# Reshaping a minibinder against a Leeia DUF2867 protein

An arginine stood out among the leucines and phenylalanines of the binding site on this DUF2867 domain-containing protein from Leeia, a positive charge in a largely oily surface. The starting binder was a helical miniprotein of 74 residues. All structures and binding effects described here came from computation rather than measurement.

Target sequence: MDRLYPERFPTEATLPARLLQQARYTDAWRLPLQQPALSPPALFLAVFGHRPGWLKGLFQLRNLLVRPFGLATSSRQQLDAQPDPAHCKVGDTLLGWTLYHLSEHELVIGRDNPHLDFRVVIRKQTSPTGTDALFATLCAPHNTAGRAYLRAILPFHRPGFRWLLARAVRAGRL

Starting binder: MSEEGRMILFLLFIVVLDTLIAASKSARRRTGSRRLRRFYRRLTRALKAIAEMQYDTPGYELMGDAADDVLADD

Co-folded model of the target and the binder:
Amino acid sequence: MDRLYPERFPTEATLPARLLQQARYTDAWRLPLQQPALSPPALFLAVFGHRPGWLKGLFQLRNLLVRPFGLATSSRQQLDAQPDPAHCKVGDTLLGWTLYHLSEHELVIGRDNPHLDFRVVIRKQTSPTGTDALFATLCAPHNTAGRAYLRAILPFHRPGFRWLLARAVRAGRL
Amino acid sequence: MSEEGRMILFLLFIVVLDTLIAASKSARRRTGSRRLRRFYRRLTRALKAIAEMQYDTPGYELMGDAADDVLADD
Repeated sequence: MDRLYPERFPTEATLPARLLQQARYTDAWRLPLQQPALSPPALFLAVFGHRPGWLKGLFQLRNLLVRPFGLATSSRQQLDAQPDPAHCKVGDTLLGWTLYHLSEHELVIGRDNPHLDFRVVIRKQTSPTGTDALFATLCAPHNTAGRAYLRAILPFHRPGFRWLLARAVRAGRL
Repeated sequence: MSEEGRMILFLLFIVVLDTLIAASKSARRRTGSRRLRRFYRRLTRALKAIAEMQYDTPGYELMGDAADDVLADD
């Protein structure tokens, strides 16, 4: 039973105009909150901070396979990180992503990469009938290589965003 | 195929990709041939460009951590 409603990417989000102009992929989903008091950082962690067991196993397999070739796996320490949503500020890193904007009703987080920048936007909206959250994502490639890669991987990446939201809803974390 | 199954297959591809990058870096360090070092450098660069797409998978911070590992300079 999905309570996810598709929506347009929020153009009013606190993002540089450059990213909105360069975006080649956006997705946005609105859902009613069963826990309306959750802050935007807590909403972020409720969706993105709960790893499936098979993901942990695959990551451990990857670390085993790369070790004989001398690859440093410092990311291992971050597997056990427990971020505190109550003490987040702009510039902090949550789960490896940089926090670009934070208010009582909006969070913008993401990463700038050599071929592509991405952002995730979480916005809360309160009305007399309840509180909703909008979860949106945006990918803005910088060059032709970034555009080609994004186009090739979208069939795998697009379902993943919705899946994570649905998983968090089914688990009662939102 | 289920959405979970598609995600597992994609992550297995990432495991293979990261292993190839690590192996290519290792081969570049071990070869004495200037021509082969240049080949592995180009191969590593091409594979790293693909690995940057790991950052574009919102919801799996472990993939960003894995990308950081393989994108680091030797």

Each mutant was made from, and compared with, the best design so far, called the parent.

## 1. p.Glu61Leu and p.Asp69Ala

Modeling suggested that, upon p.Glu61Leu and p.Asp69Ala, the binder lost affinity. Leu61 packed against target Phe48, Leu95 and Trp97 but gave up glutamate's salt bridge to Arg51. Ala69 lost aspartate's salt bridge to target Arg62 and hydrogen bond to Ser75. The new packing apparently did not repay these losses, though neither change was tested alone.

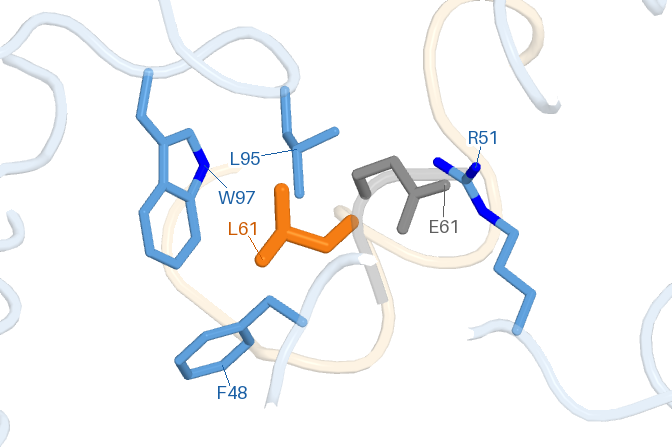
The p.Glu61Leu change near target Phe48, Arg51, Leu95 and Trp97, with the old side chain gray, the new one orange and target residues blue. The close-ups each come from a single predicted structure, whose polar contacts are dashed; the text counts only contacts that most of the models share.

## 2. p.Val15Trp

The p.Val15Trp mutant was probably far looser than the parent. Val15, in the first helix, had rested against target Arg62. With tryptophan, no reliable pose emerged, perhaps because its large ring could not fit where valine had.

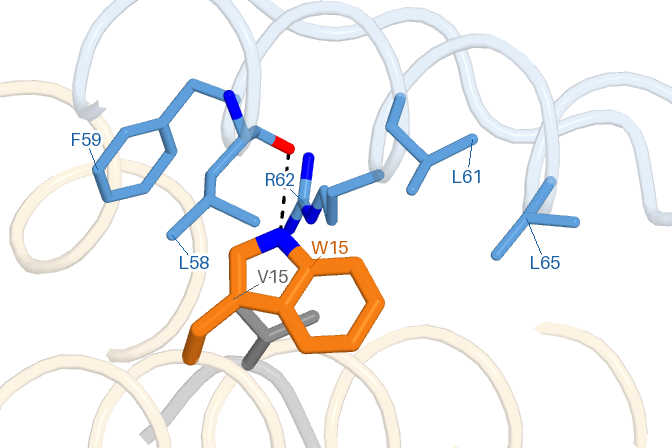
The p.Val15Trp change near target Leu58, Phe59, Arg62 and Leu65.

## 3. p.Tyr55Arg

Next to the parent, p.Tyr55Arg was predicted to bind about equally well. Tyr55, in the second helix, had touched target Arg111 and Asn113. Arginine kept only the Arg111 contact and brought like charges together, suggesting a tolerant position.

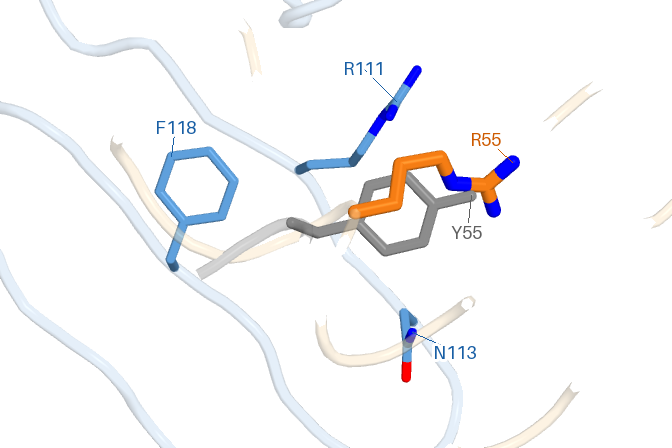
The p.Tyr55Arg change near target Arg111, Asn113 and Phe118.

## 4. p.Glu61Asp

Modeling suggested that the binder retained its affinity upon p.Glu61Asp. The shorter acid, in the third helix, lost the salt bridge to target Arg51 and merely grazed Trp97. That bridge therefore seemed dispensable.

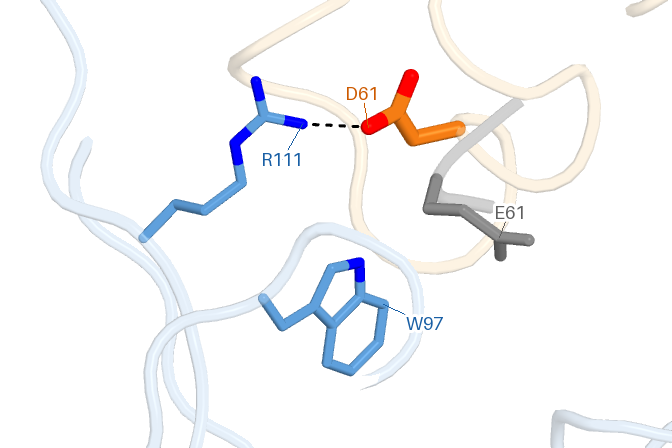
The p.Glu61Asp change near target Trp97 and Arg111, with the old binder laid onto the new pose.

## 5. p.Glu61Lys

The p.Glu61Lys mutant was probably indistinguishable from the parent. Lysine gave up the bridge to target Arg51 and lay against Trp97, close to the positive Arg111. Even reversing the charge mattered little, so position 61 did not appear to need an acid.

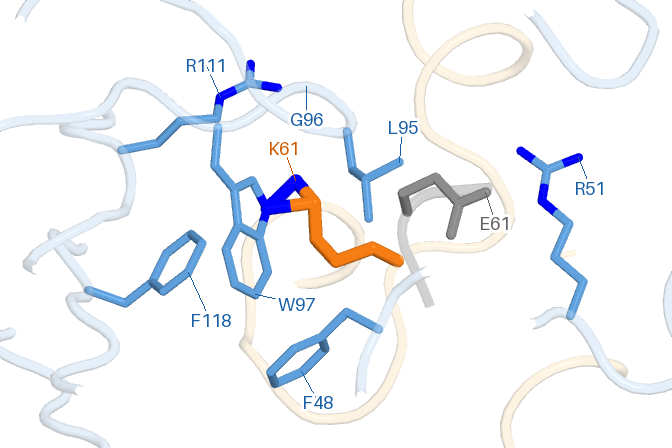
The p.Glu61Lys change near target Arg51, Leu95, Trp97 and Arg111.

## 6. p.Tyr55Trp and p.Asp69Leu

Against the parent, the mutant with p.Tyr55Trp and p.Asp69Leu was predicted to bind worse. Its pose was too uncertain to give contacts. Leucine could not reproduce Asp69's salt bridge to target Arg62, a loss shared with mutant 1, but the bulkier Trp55 might also have contributed.

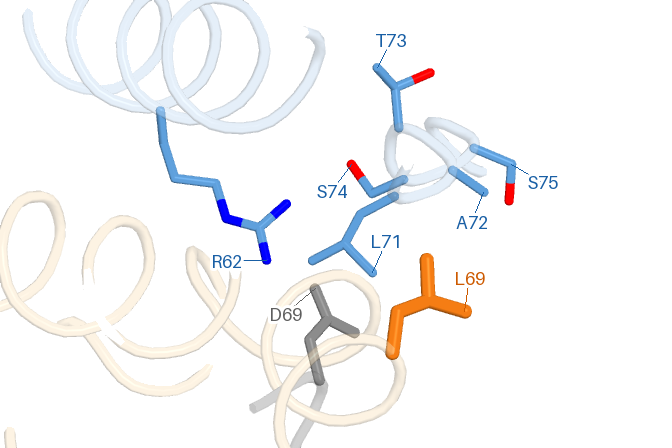
The p.Asp69Leu change near target Arg62, Leu71, Ser74 and Ser75.

## 7. p.Asp65Glu

Upon p.Asp65Glu, modeled affinity stayed about the same. Asp65, in the fourth helix, had touched target Ser75, whereas the longer glutamate only brushed Gln78. Neither acid formed a salt bridge, which may explain the indifference.

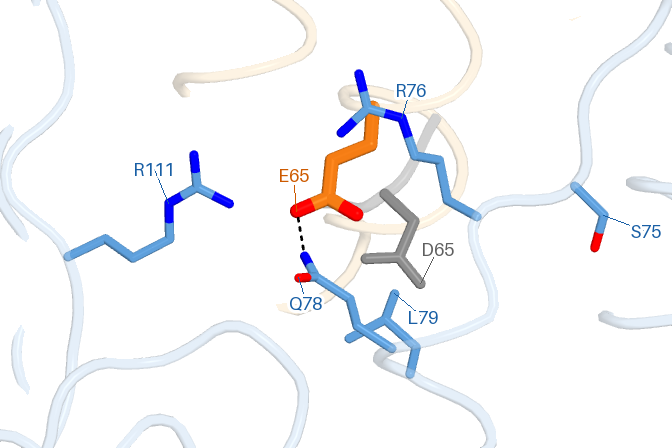
The p.Asp65Glu change near target Ser75, Arg76 and Gln78.

## 8. p.Met63Phe

The p.Met63Phe mutant was probably tighter than the parent. Met63, in the third helix, had made no lasting target contact. Phenylalanine packed against target Leu55, Phe59 and Arg62, and its rigid ring plausibly covered this oily patch better than flexible methionine. This mutant became the parent.

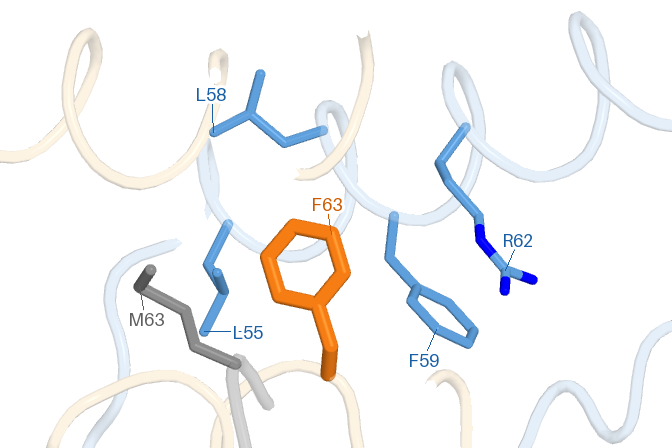
The p.Met63Phe change near target Leu55, Leu58, Phe59 and Arg62.

## 9. p.Gln54Ala and p.Pro58Phe

Next to the parent, the mutant with p.Gln54Ala and p.Pro58Phe was predicted to bind better. Ala54 lost glutamine's hydrogen bond to target Tyr149. In the adjoining loop, Pro58 had touched target Phe118, Cys139 and His157, while Phe58 kept only His157. These contacts did not explain the gain, although the first helix newly reached target Pro155, Arg162 and Leu164. Both changes were carried forward.

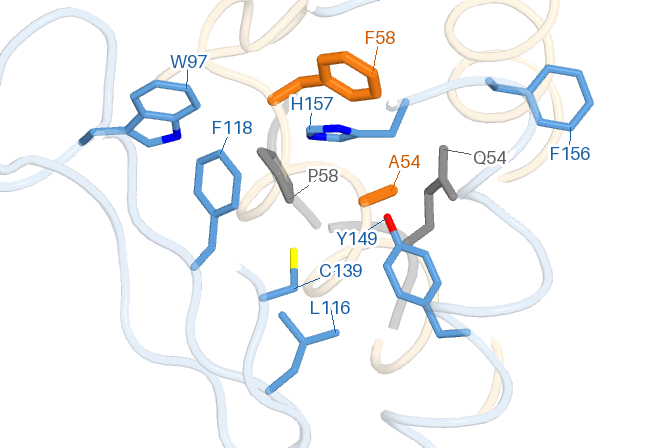
The p.Gln54Ala and p.Pro58Phe changes near target Phe118, Cys139, Tyr149 and His157.

## 10. p.Asp56His and p.Thr57Arg

Modeling suggested that, upon p.Asp56His and p.Thr57Arg, affinity fell sharply. In the parent, Asp56 formed a salt bridge with target Arg111 and a hydrogen bond with Asn113, while Thr57 touched Phe118 and hydrogen-bonded to Tyr149. The mutant had no dependable pose. Lost charge pairing, added bulk or both could have been responsible.

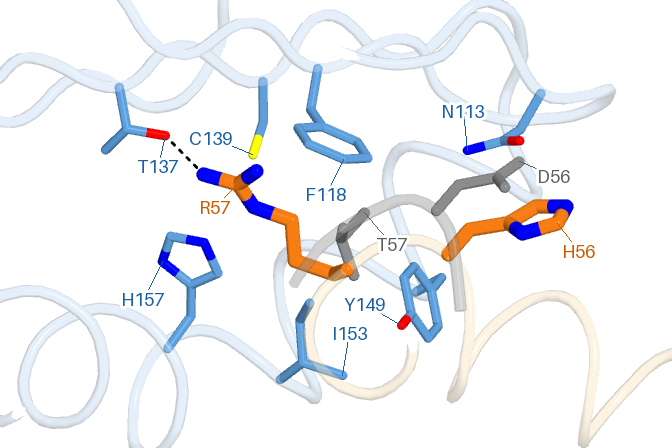
The p.Asp56His and p.Thr57Arg changes near target Asn113, Phe118, Tyr149 and His157.

## 11. p.Glu3Lys and p.Thr19Ser

With p.Glu3Lys and p.Thr19Ser, binding was probably much looser than the parent's. Glu3 had paired with target Arg162, and Thr19 had packed on Leu65. The mutant could not be placed reliably. Lysine would be expected to repel the arginine, and serine lacked threonine's methyl group, but their effects were not separated.

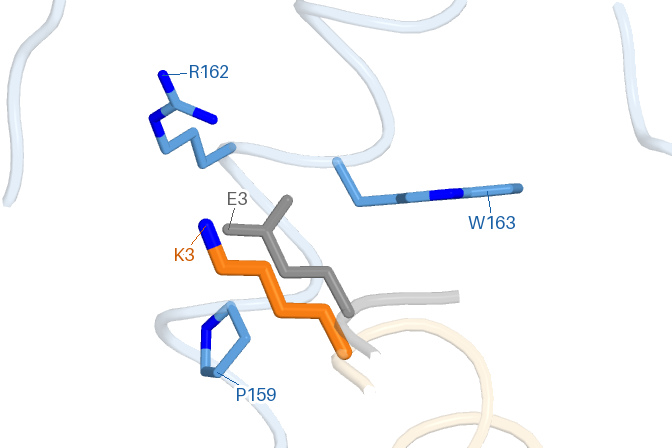
The p.Glu3Lys change near target Pro159, Arg162 and Trp163.

## 12. p.Asp56Trp

Compared with the parent, p.Asp56Trp was predicted to bind far worse. Tryptophan packed against target Asn113, Leu116, Phe118 and Tyr149, but forfeited the salt bridge to Arg111 and hydrogen bonds to Trp97 and Asn113. Some first-helix contacts also disappeared. As mutant 10 had hinted, a small acid seemed to suit this spot better than a ring.

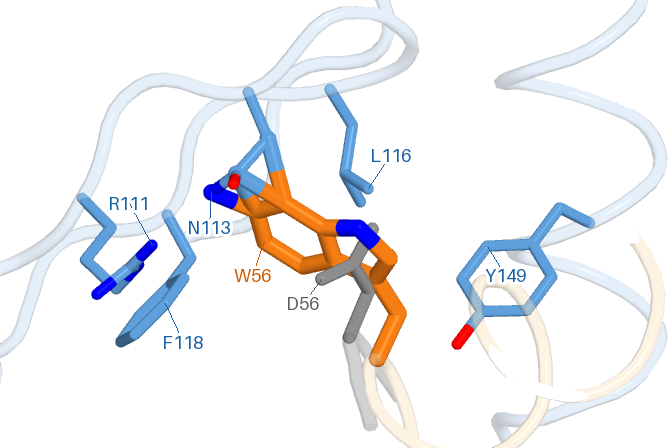
The p.Asp56Trp change near target Arg111, Asn113, Leu116, Phe118 and Tyr149, with the old binder laid onto the new pose.

## 13. p.Leu11Met and p.Glu61Val

Modeling suggested that the binder gained affinity upon p.Leu11Met and p.Glu61Val. Met11 stayed on target Trp54 and exchanged Leu58 for Leu55. Glu61 had only skimmed the target in this parent, whereas Val61 packed against Phe48, Leu95 and Trp97 and made backbone hydrogen bonds with Arg51 and Leu95.

A nonpolar residue plausibly suited this pocket. Leucine had reached it in mutant 1, where losing Asp69 may have masked a benefit. Both changes entered the new parent, and neither could be credited alone.

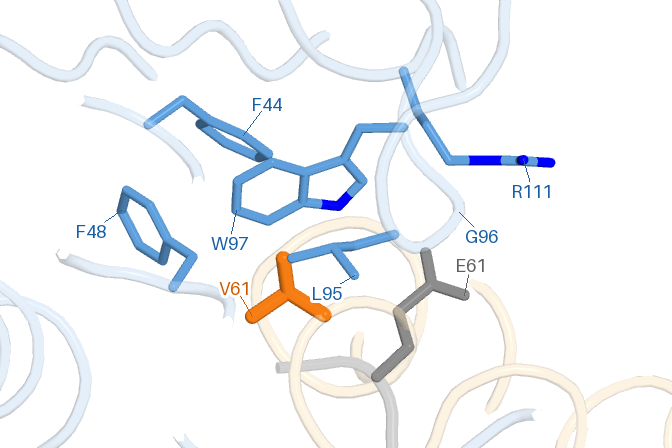
The p.Glu61Val change near target Phe44, Phe48, Leu95 and Trp97.

## 14. p.Glu52Ser and p.Val61Ile

The mutant with p.Glu52Ser and p.Val61Ile was probably on a par with the parent. Ser52 hydrogen-bonded to target Asn113, which glutamate had hardly reached. Ile61 kept valine's packing partners but lost the backbone bond to target Leu95. The pocket appeared to accept either branched side chain.

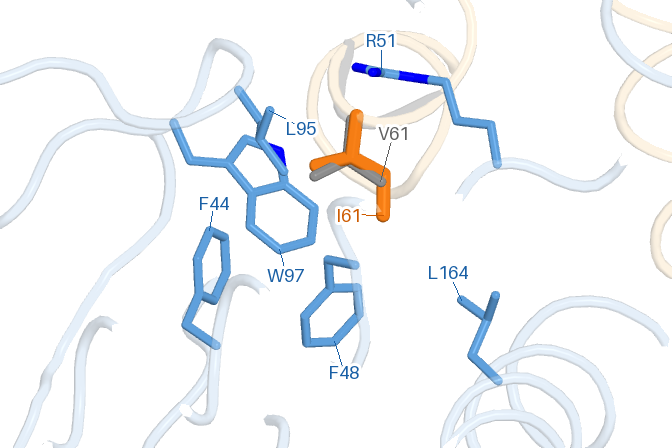
The p.Val61Ile change near target Phe48, Arg51, Leu95 and Trp97.

## 15. p.Arg6Lys and p.Tyr60Arg

Beside the parent, the mutant with p.Arg6Lys and p.Tyr60Arg was predicted to bind similarly. Lys6 still touched target Phe156 and Pro159 but lost the hydrogen bond to Pro155's backbone. Arg60 kept tyrosine's contacts with target Gly96 and Arg111, despite the like charge. Preserved packing may have been enough.

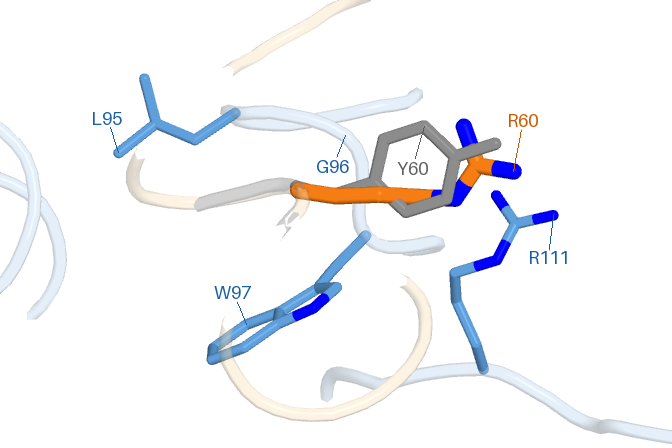
The p.Tyr60Arg change near target Leu95, Gly96, Trp97 and Arg111.

## 16. p.Ala22Phe and p.Val70Glu

Upon p.Ala22Phe and p.Val70Glu, modeled affinity dropped. Phe22 touched the same target residues as alanine had: Val66, Phe69 and Leu71. Glu70 lost valine's contact with Leu71, and neighboring Asp69 no longer packed on target Arg62. Crowding at position 22 or a charge beside a nonpolar patch might have caused the decline.

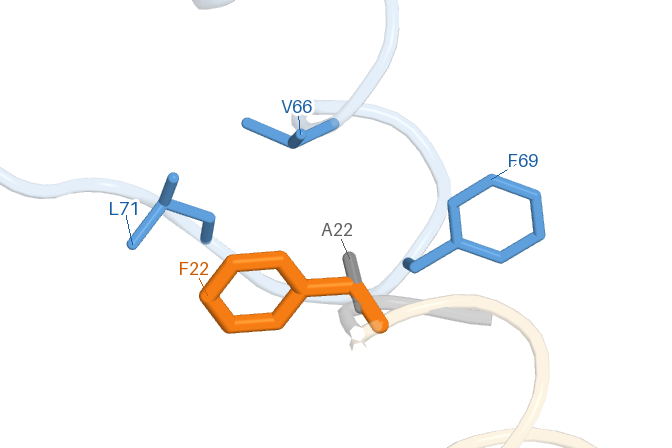
The p.Ala22Phe change near target Val66, Phe69 and Leu71.

## The best design

Mutant 13 was best overall, carrying p.Leu11Met, p.Gln54Ala, p.Pro58Phe, p.Glu61Val and p.Met63Phe. It was predicted to bind far better than the starting design, with a confidently modeled interface.

Final binder: MSEEGRMILFMLFIVVLDTLIAASKSARRRTGSRRLRRFYRRLTRALKAIAEMAYDTFGYVLFGDAADDVLADD

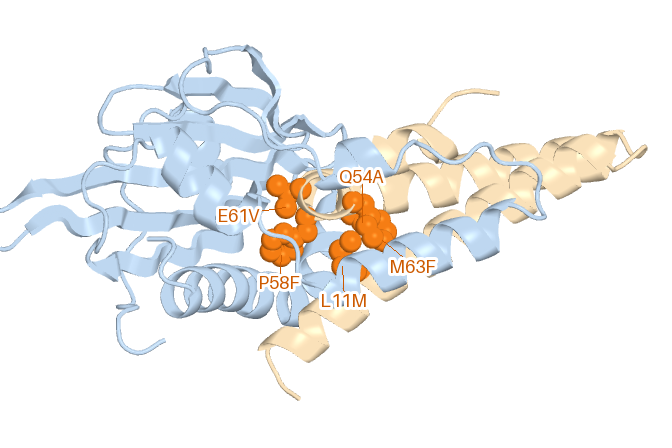
The final complex, with the target pale blue, the binder pale orange and side chains differing from the start as orange spheres.

## What the target wanted from a binder

The predictions favored nonpolar side chains on the target's oily patches. The clearest case was an aromatic ring at binder position 63, against target Leu55, Leu58 and Phe59. Valine or isoleucine at 61 suited target Phe48, Leu95 and Trp97. Binder Phe58 finished against target His157, Gly160, Phe161 and Leu164, and Met11 against Trp54 and Leu55, though each arrived with another change.

The models also favored acids facing target arginines: binder Asp56 at Arg111 and, on evidence from paired changes only, Asp69 at Arg62 and Glu3 at Arg162. Binder positions 6, 52, 55, 60 and 65 tolerated the polar replacements tried.

The predictions argued most clearly against tryptophan at binder positions 15 and 56. More tentatively, they favored keeping Ala22 small, Thr19 and Thr57 intact, and Val70 nonpolar. Added bulk seemed useful where an oily surface lay uncovered, and costly where it displaced a well-placed small residue.